Substitutions in an antibody Fv directed at a thioredoxin-like protein

The target was a thioredoxin-like fold domain-containing protein from Ignavibacteria, possibly a single domain of it.

Target: MNIILLITNHCNACARAREQLKDIQSNNPEINADIRHINSFEDKRIFITPAWIVNGELFAYGDIDRDKLISKTKLRKNAVH

Starting Fv (heavy chain H: and light chain L:, each numbered sequentially; unprefixed residues are the target's): VH: EVQLVESGGGLVQPGGSLRLSCAASEFTFDIYAMSWVRQAPGKGLEWVSVISVNGNTWYADSVKGRFTISRDNSKNTLYLQMNSLRAEDTGVYYCARADRPGFDYWGQGTLVTVSS VL: DIQMTQSPSSLSASVGDRVTITCQASQDINDILNWYQQKPGKAPKLLIFDATKLQTGVPSRFSASGSGTDFTFTISSLQPEDIATYYCHQLRLIPLTFGQGTRLEIK

The two are predicted to dock like this:
């Protein structure tokens, strides 16, 4: 599974999203994750940050819904909330 | 209290041009995508165009090639250059801020009337 | 392009009624769906984001549910100030399409 988190500078919501990604990876070490500035992303139709790209598809903007991510991707639930 | 104020609407003949402006205040303008949405009299909302934080632009097919969205981050202002106007372009034009998965703040709208 | 179909197109209800509006996407939008309220002569107002989450300051009588392609917006007890047109809106893919709207009136 691949997650790309798209961010911009000076973005408090992006800082929260980074922490959310760290928490997800701690329970799912198999995840291949990358954090990129939105300007470097090849799909120029992505226009809001933070943006969560899961297996090459836009999954969400903003804060990640962990229950939705788990149910649609069969990830393990985070043991620490 | 995010504020968005549109201006530049008016009466114009078919084939004419208008430039709309949206003055933004009370937020950090350059980190948000911005959009234009229009509404014909008595009709629903129609997305027109969006400009990303990095300056990439997209358009509805109905306006592509005729309208140009732009932004000036030093002036906290969003623009819509409308060329080759048609009667079906008549409506109220709103600017909106795109944050998270939503257009969370909208201006009051500016009326564009395209009529002979 | 993703088509957004709302039902009903218009609705008349009494104060205190439960009101339900539905929105169907032509393909999965990963719950990147919002609900807006537009009162006559006013700009739209964001009520619901991410299909289910209430925007700050929105009364608790408003709620929404659904996932994938089928979404529902509910007013639990209709108030006179809820007269408006309601729109669903997807932000999964450009073009960022709106539903056609549901005009809500009080009997």
């Amino acid at each position: 599974m691949n997650i790309i988190l798209l961010i911009t500078n000076h973005c408090n919501a992006c800082a929260r999203a980074r922490e959310q990604l760290k928490d997800i990876q701690s329970n799912n070490p198999e995840i291949n994750a990358d954090i990129r500035h939105i300007n470097s992303f090849e799909d120029k139709r992505i226009f809001i940050t933070p943006a969560w790209i899961v297996n090459g598809e836009l999954f969400a903007y903003g804060d990640i819904d962990r229950d939705k991510l788990i149910s649609k991707t069969k990830l393990r639930k985070n043991a620490v909330h | 209290e995010v504020q968005l104020v549109e201006s530049g609407g008016g009466l114009v003949q078919p084939g004419g041009s208008l430039r709309l402006s949206c003055a933004a205040s009370e937020f950090t303008f350059d980190i948000y995508a911005m959009s234009w949405v229009r509404q014909a009299p008595g009709k629903g909302l129609e997305w027109v165009s969006v400009i990303s934080v990095n300056g990439n632009t997209w358009y509805a097919d109905s306006v592509k090639g005729r309208f140009t969205i732009s932004r000036d981050n030093s002036k906290n202002t969003l623009y819509l250059q409308m060329n080759s106007l048609r009667a079906e372009d008549t409506g109220v034009y709103y600017c909106a801020r795109a944050d998270r998965p939503g257009f969370d703040y909208w201006g009051q709208g500016t009326l564009v009337t395209v009529s002979s | 392009d993703i088509q957004m179909t709302q039902s009903p197109s218009s609705l008349s209800a009494s104060v205190g009624d439960r009101v339900t509006i539905t929105c169907q996407a032509s393909q999965d939008i990963n719950d990147i769906l919002n609900w807006y309220q537009q009162k006559p002569g006013k700009a739209p107002k964001l009520l619901i984001f991410d299909a289910t989450k209430l925007q700050t300051g929105v009364p608790s009588r408003f709620s929404a549910s659904g996932s994938g392609t089928d979404f529902t917006f509910t007013i639990s007890s209709l108030q006179p100030e809820d007269i408006a047109t309601y729109y669903c809106h997807q932000l999964r893919l450009i073009p960022l399409t709106f539903g056609q709207g549901t005009r809500l009136e009080i009997k």

All structures and outcomes are computational predictions, untested by experiment.

1. H:I31D weakened predicted binding relative to the starting Fv, which remained the working design. The CDR-H1 isoleucine had only grazed N9 and H10. The aspartate variant could not be placed reliably on the target, so no particular contact explained the loss.

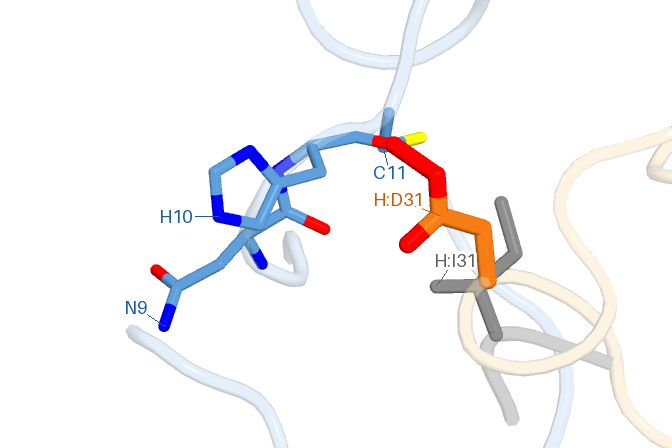
H:I31D near target N9, H10 and C11, with the old side chain gray, the new one orange and target residues blue. Only one of the repeated predictions is pictured each time, with dashes for its possible hydrogen bonds; only those that persist from model to model count as bonds in the text.

2. Predicted affinity after H:R100H was greatly improved. The CDR-H3 arginine had packed on G62 but lay close to the like charge of R16. Histidine, shorter and mostly neutral, kept G62 and added Y61, probably relieving repulsion while offering a ring to the tyrosine. Elsewhere, L:D31 gained a salt bridge with K68 and L:I32 reached A60, while the H:N56–K44, L:N30–K68 and L:L96–F47 contacts disappeared. This became the working design.

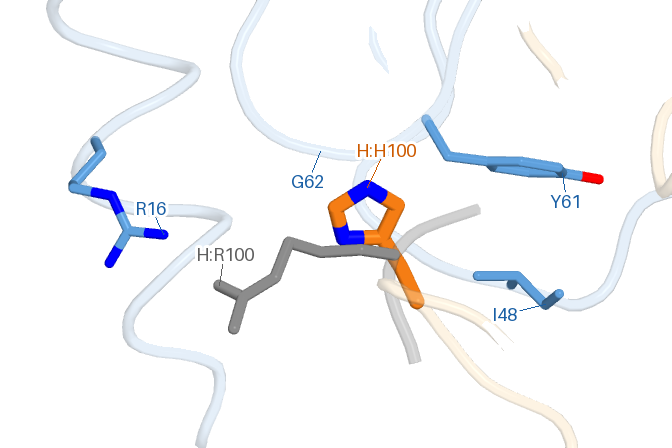
H:R100H with target R16, I48, Y61 and G62.

3. With H:D99Y introduced, modelled affinity fell sharply. The CDR-H3 aspartate had lightly touched I48 and T49, and tyrosine added only glancing contact with C11 and A13. These contacts did not explain the drop, although the aspartate may have helped to shape the loop. It was retained.

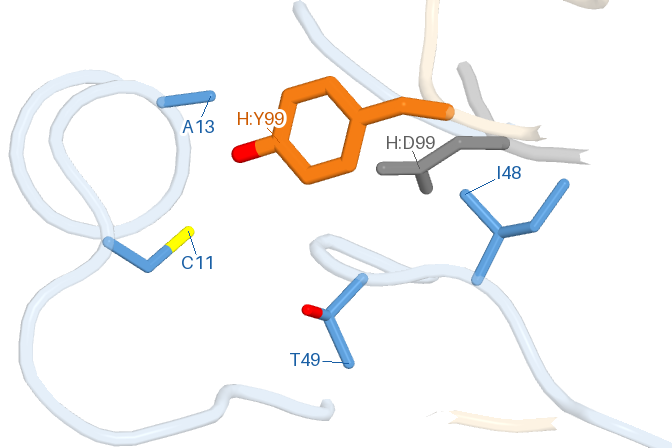
H:D99Y with target C11, A13, I48 and T49.

4. For L:I94R, predicted binding was much weaker than in the working design. The CDR-L3 isoleucine had packed on R45, and the variant gave no dependable pose. A positive charge facing the basic K44–R45 loop was plausibly repelled, so that a nonpolar side chain suited the site better. Isoleucine stayed.

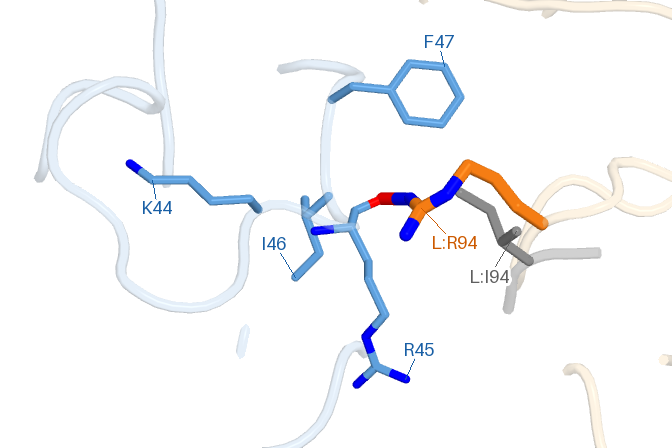
L:I94R with target K44, R45, I46 and F47.

5. Computed affinity after H:A33V/H:N54R was greatly reduced, and neither substitution was kept. In CDR-H1, valine packed on F47 as alanine had. In CDR-H2, arginine preserved the asparagine's hydrogen bond to N39, added bonds to the backbone of I38 and N39, and packed on N39 and K44. However, it brought its positive charge close to K44, and L:I94 lost R45. Repulsion may have outweighed the added bonds, but this design could not separate the two substitutions.

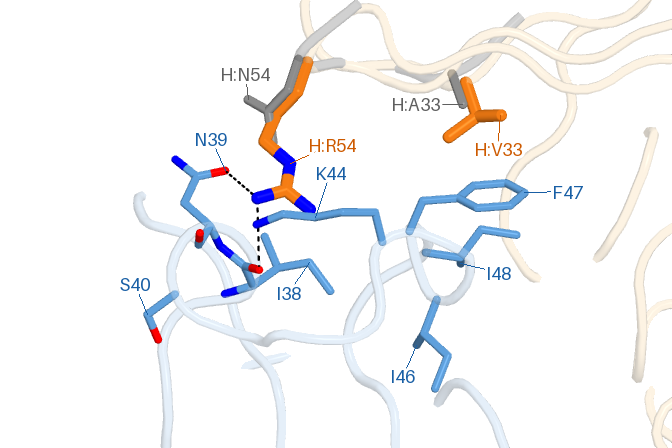
H:A33V/H:N54R with target I38, N39, S40, K44, I46, F47 and I48.

6. With L:L96I introduced, predicted affinity fell steeply. The CDR-L3 leucine had no persistent target contact, whereas isoleucine packed on F47, and L:N30 regained a backbone hydrogen bond to K68. Against this, the H:S52–F47 and L:I32–A60 contacts and the L:R92–E57 salt bridge were lost. The β-branched side chain may have shifted the target enough to disturb both chains. Leucine was retained.

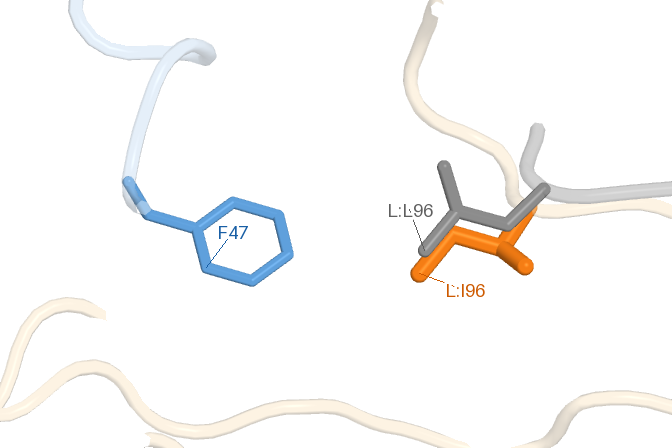
L:L96I with target F47.

7. The pair H:S52G/L:N30V weakened predicted binding and was discarded. The CDR-H2 serine had packed on F47, which glycine scarcely reached. In CDR-L1, valine kept the packing on F59 but lacked the asparagine's hydrogen bonds to K72 and the backbone of L58 and F59. H:N54 also lost its bond to N39. A new bond from H:H100 to the Y61 backbone and packing of L:L96 on F47 apparently did not compensate. Either substitution could have contributed.

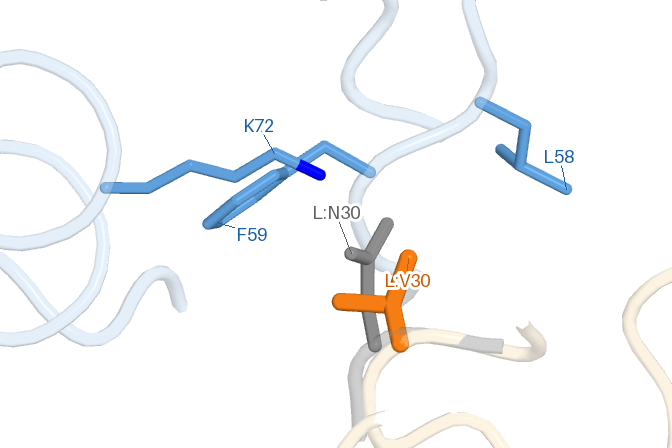
L:N30V with target L58, F59 and K72.

8. Modelled affinity after L:D28T/L:I32V was reduced, leaving the working design unchanged. Both positions lie in CDR-L1. The aspartate had formed a salt bridge with K72 on a target helix, whereas threonine made no lasting contact, and L:N30 also lost its bond to K72. The isoleucine had spanned L58, A60 and Y61, but the shorter valine reached only Y61. Lost charge pairing and reduced nonpolar coverage were both plausible causes.

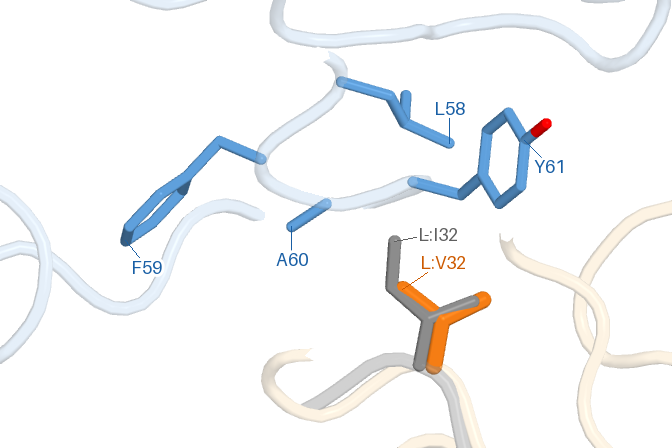
L:I32V with target L58, F59, A60 and Y61.

9. With L:I32W introduced, predicted affinity fell substantially, and no reliable pose emerged. Tryptophan was probably too bulky for the space that isoleucine filled against L58, A60 and Y61. Together with design 8, this suggested that the target strand suited a medium-sized aliphatic side chain. Isoleucine was kept.

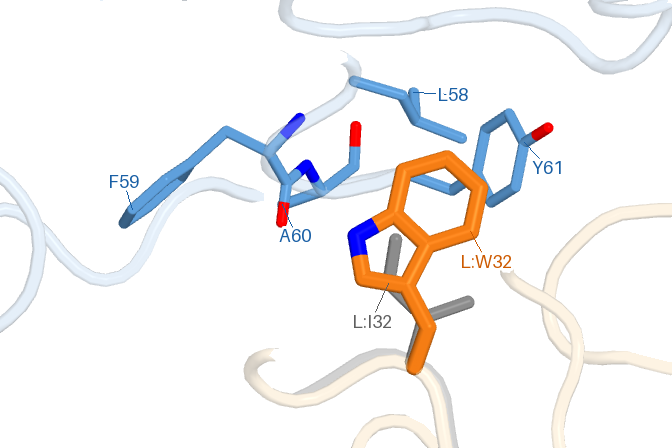
L:I32W, overlaid on the earlier design's pose, with target L58, F59, A60 and Y61.

10. H:A33V alone weakened predicted binding and was not adopted. Valine again packed on F47, and L:I94 again lost R45, suggesting that extra bulk beside F47 displaced the target loop. The decline was smaller than in design 5, implying that H:N54R had added a penalty there.

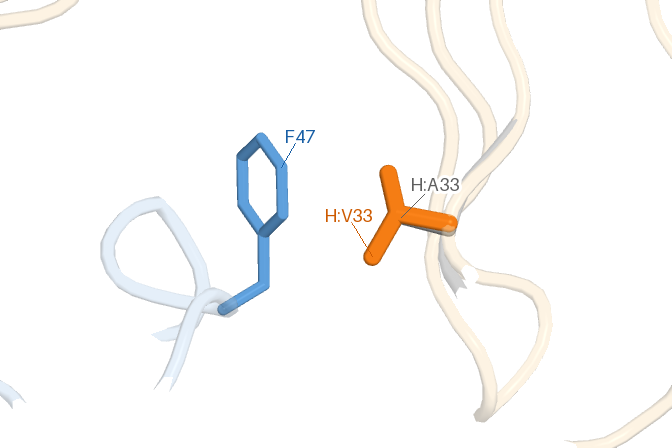
H:A33V with target F47.

11. Computed affinity after L:R92Y was reduced. The CDR-L3 arginine had formed a salt bridge with E57, hydrogen-bonded to the L58 backbone and packed on L58. Tyrosine preserved only the packing, although L:N30 gained a backbone bond to K68. Facing an acidic residue, arginine appeared to supply polar interactions that the ring could not replace, and it was retained.

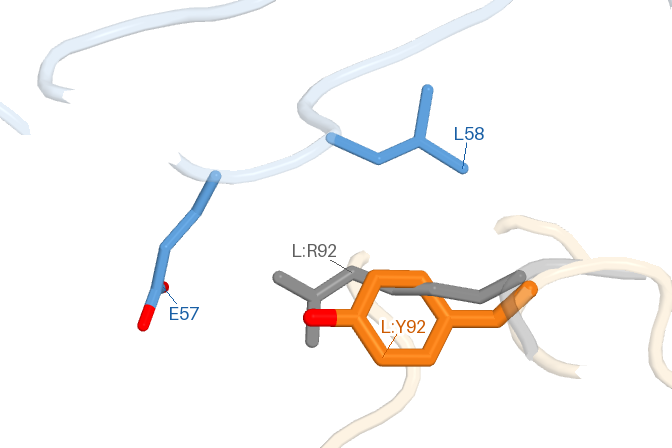
L:R92Y with target E57 and L58.

12. With L:L91F introduced, predicted affinity fell. The CDR-L3 leucine had only brushed I48 and Y61, whereas phenylalanine packed on I48. No loss elsewhere accounted for the decline, which remained unexplained. Leucine stayed.

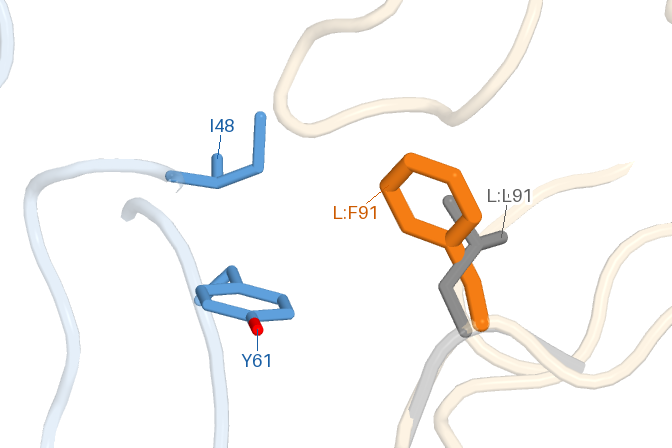
L:L91F with target I48 and Y61.

13. The pair H:W58F/H:A98L improved predicted binding relative to the working design and replaced it. In CDR-H2, phenylalanine preserved the tryptophan's packing on K44, R45 and F47. In CDR-H3, alanine had scarcely reached F47 and I48, whereas leucine packed on both. H:N56 also regained K44. Fuller burial of the nonpolar F47–I48 patch offered a plausible explanation, but neither substitution was tested alone.

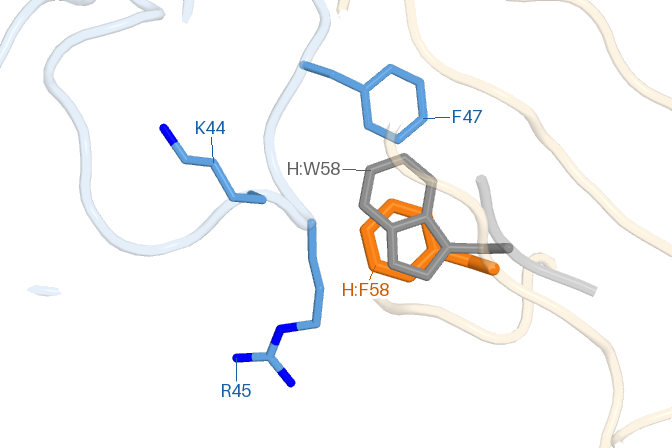
H:W58F with target K44, R45 and F47.

14. Predicted affinity after H:I31D, now made on design 13, was reduced. Neither isoleucine nor aspartate held a stable target contact. The outcome agreed with design 1 and might reflect an indirect effect on CDR-H1, but the contacts gave no explanation. Isoleucine was again retained.

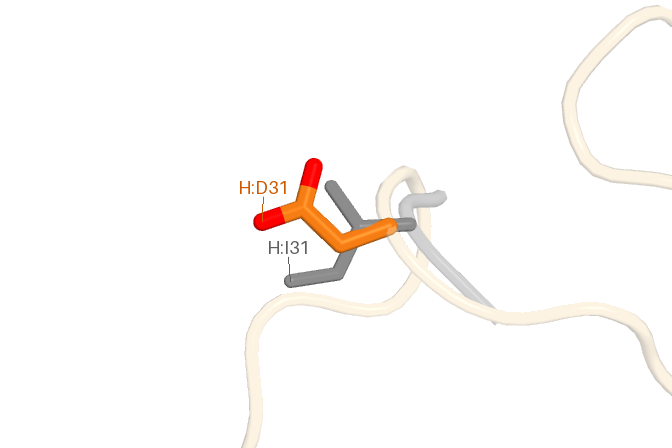
H:I31D, with no target residue near enough to be drawn.

15. With H:F29I/L:N30V introduced, modelled affinity fell, and the pair was dropped. Neither residue at H:29, in CDR-H1, engaged the target consistently. At L:30, valine again kept the F59 packing but lost the hydrogen bonds to L58, F59 and K72. The L:D28–K72 salt bridge also disappeared, while L:S67 bonded to K72 and L:I94 reached F47. As in design 7, the result fitted a need for a polar group at L:30, although an internal effect of H:F29I could not be excluded.

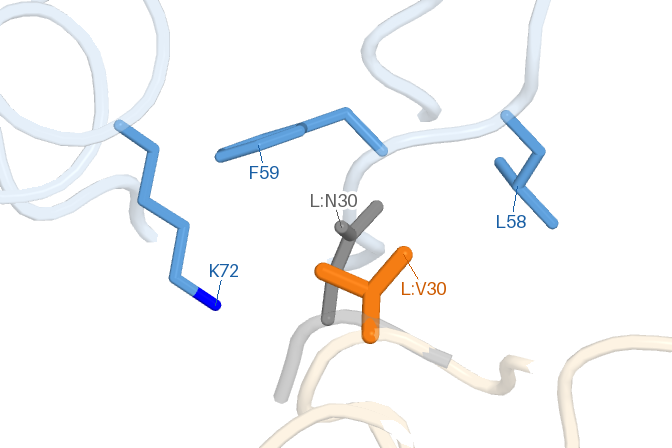
L:N30V with target L58, F59 and K72.

16. L:L91F, made on design 13, left predicted binding essentially unchanged. Leucine had grazed L58 and Y61, and phenylalanine packed on I48 and Y61. The ring seemed better tolerated than in design 12, but its added contact brought no evident benefit, and it was not carried forward.

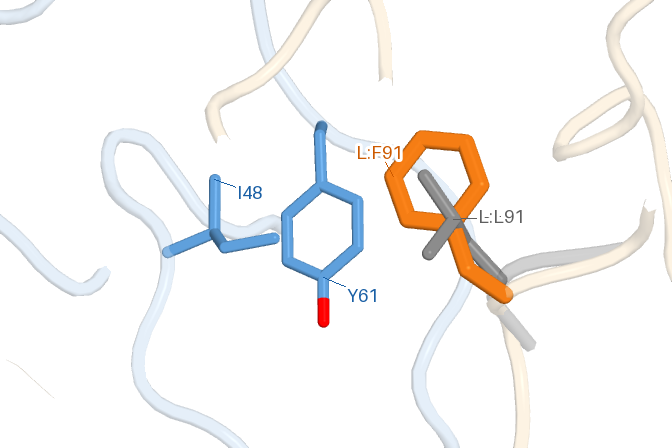
L:L91F with target I48 and Y61.

17. Computed affinity after H:S52G alone was reduced. Packing on F47 dwindled to a marginal contact. H:V53 gained packing on T8 and I38 and a backbone-to-backbone hydrogen bond with F47, but H:N54 lost its bond to N39, and both H:N56 and H:F58 lost K44. Serine probably helped to hold CDR-H2 in position, a role that flexible glycine could not fill. It was kept.

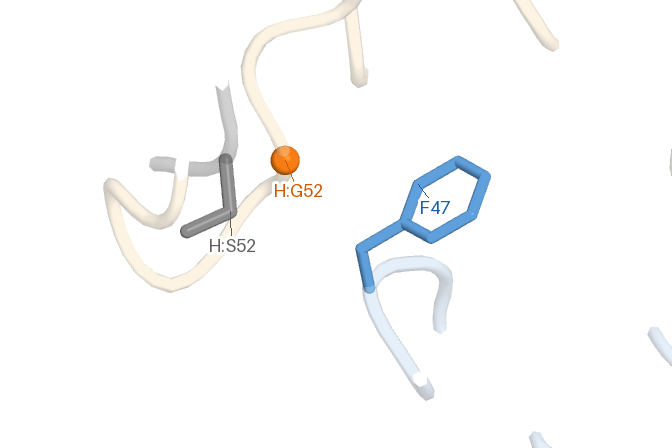
H:S52G with target F47.

18. With H:L98Y introduced, predicted affinity fell sharply. Leucine had packed on F47 and I48, but tyrosine kept only I48. The H:N56–K44 packing, the L:D28–K72 salt bridge and the L:N30 bond to the F59 backbone were lost. New contacts included H:N54–N39 packing, an L:N30 backbone bond to K68 and an L:K53–D65 salt bridge. Such widespread changes suggested that the larger, rigid ring forced a less favorable fit. Leucine was retained.

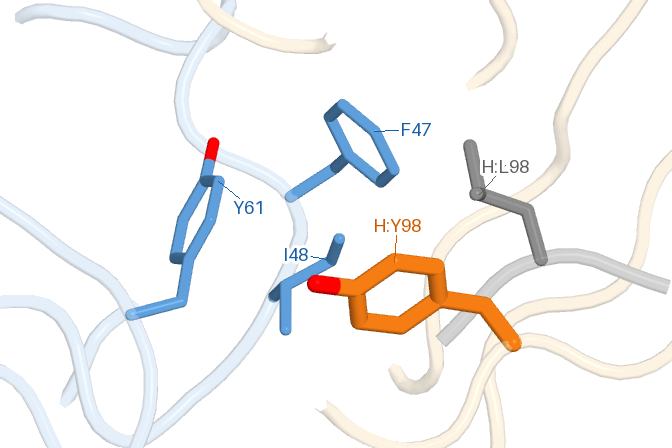
H:L98Y with target F47, I48 and Y61.

Design 13 was the best overall. It carried H:W58F/H:A98L/H:R100H with an unaltered light chain, had a confidently modelled interface, and was predicted to bind far better than the starting Fv.

Final Fv: VH: EVQLVESGGGLVQPGGSLRLSCAASEFTFDIYAMSWVRQAPGKGLEWVSVISVNGNTFYADSVKGRFTISRDNSKNTLYLQMNSLRAEDTGVYYCARLDHPGFDYWGQGTLVTVSS VL: DIQMTQSPSSLSASVGDRVTITCQASQDINDILNWYQQKPGKAPKLLIFDATKLQTGVPSRFSASGSGTDFTFTISSLQPEDIATYYCHQLRLIPLTFGQGTRLEIK

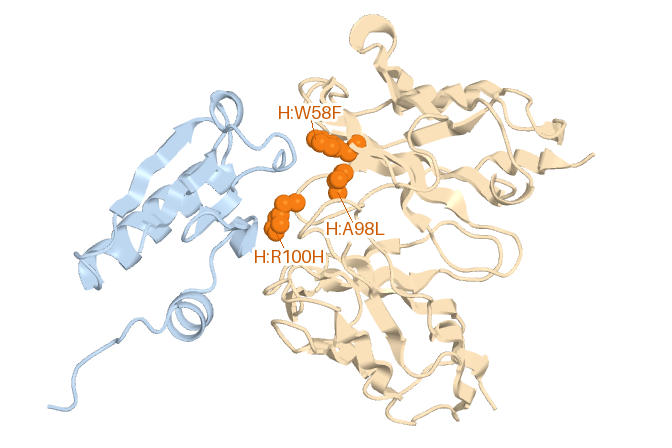
The final complex, with the target pale blue, the binder pale orange and side chains differing from the start shown as orange spheres.

The predictions favored a close fit around the target's K44–I48 loop. F47 was surrounded by H:A33, H:V50, H:S52, H:F58 and H:L98. Alanine at H:33 and serine at H:52 suited this site, as did the combination of an aromatic ring at H:58 with a leucine at H:98 that also covered I48. Uncharged side chains were preferred near basic residues: H:H100 on Y61 and G62, L:I94 on R45, and H:N54 bonded to N39 near K44.

Along the E57–Y61 strand and the nearby helix, the predictions favored a medium-sized aliphatic residue at L:32 and complementary polar groups: L:R92 against E57, L:N30 against the strand backbone and K72, and L:D28 and L:D31 against K72 and K68, respectively. Support for L:D28 and L:N30 came from paired substitutions, and for L:D31 from contacts alone. The predictions disfavored arginine near R16, K44 or R45, large rings at L:32, H:98 or H:99, β-branching at H:33 or L:96, glycine at H:52 and aspartate at H:31. Added contacts often brought no predicted gain, particularly when established ones were lost elsewhere.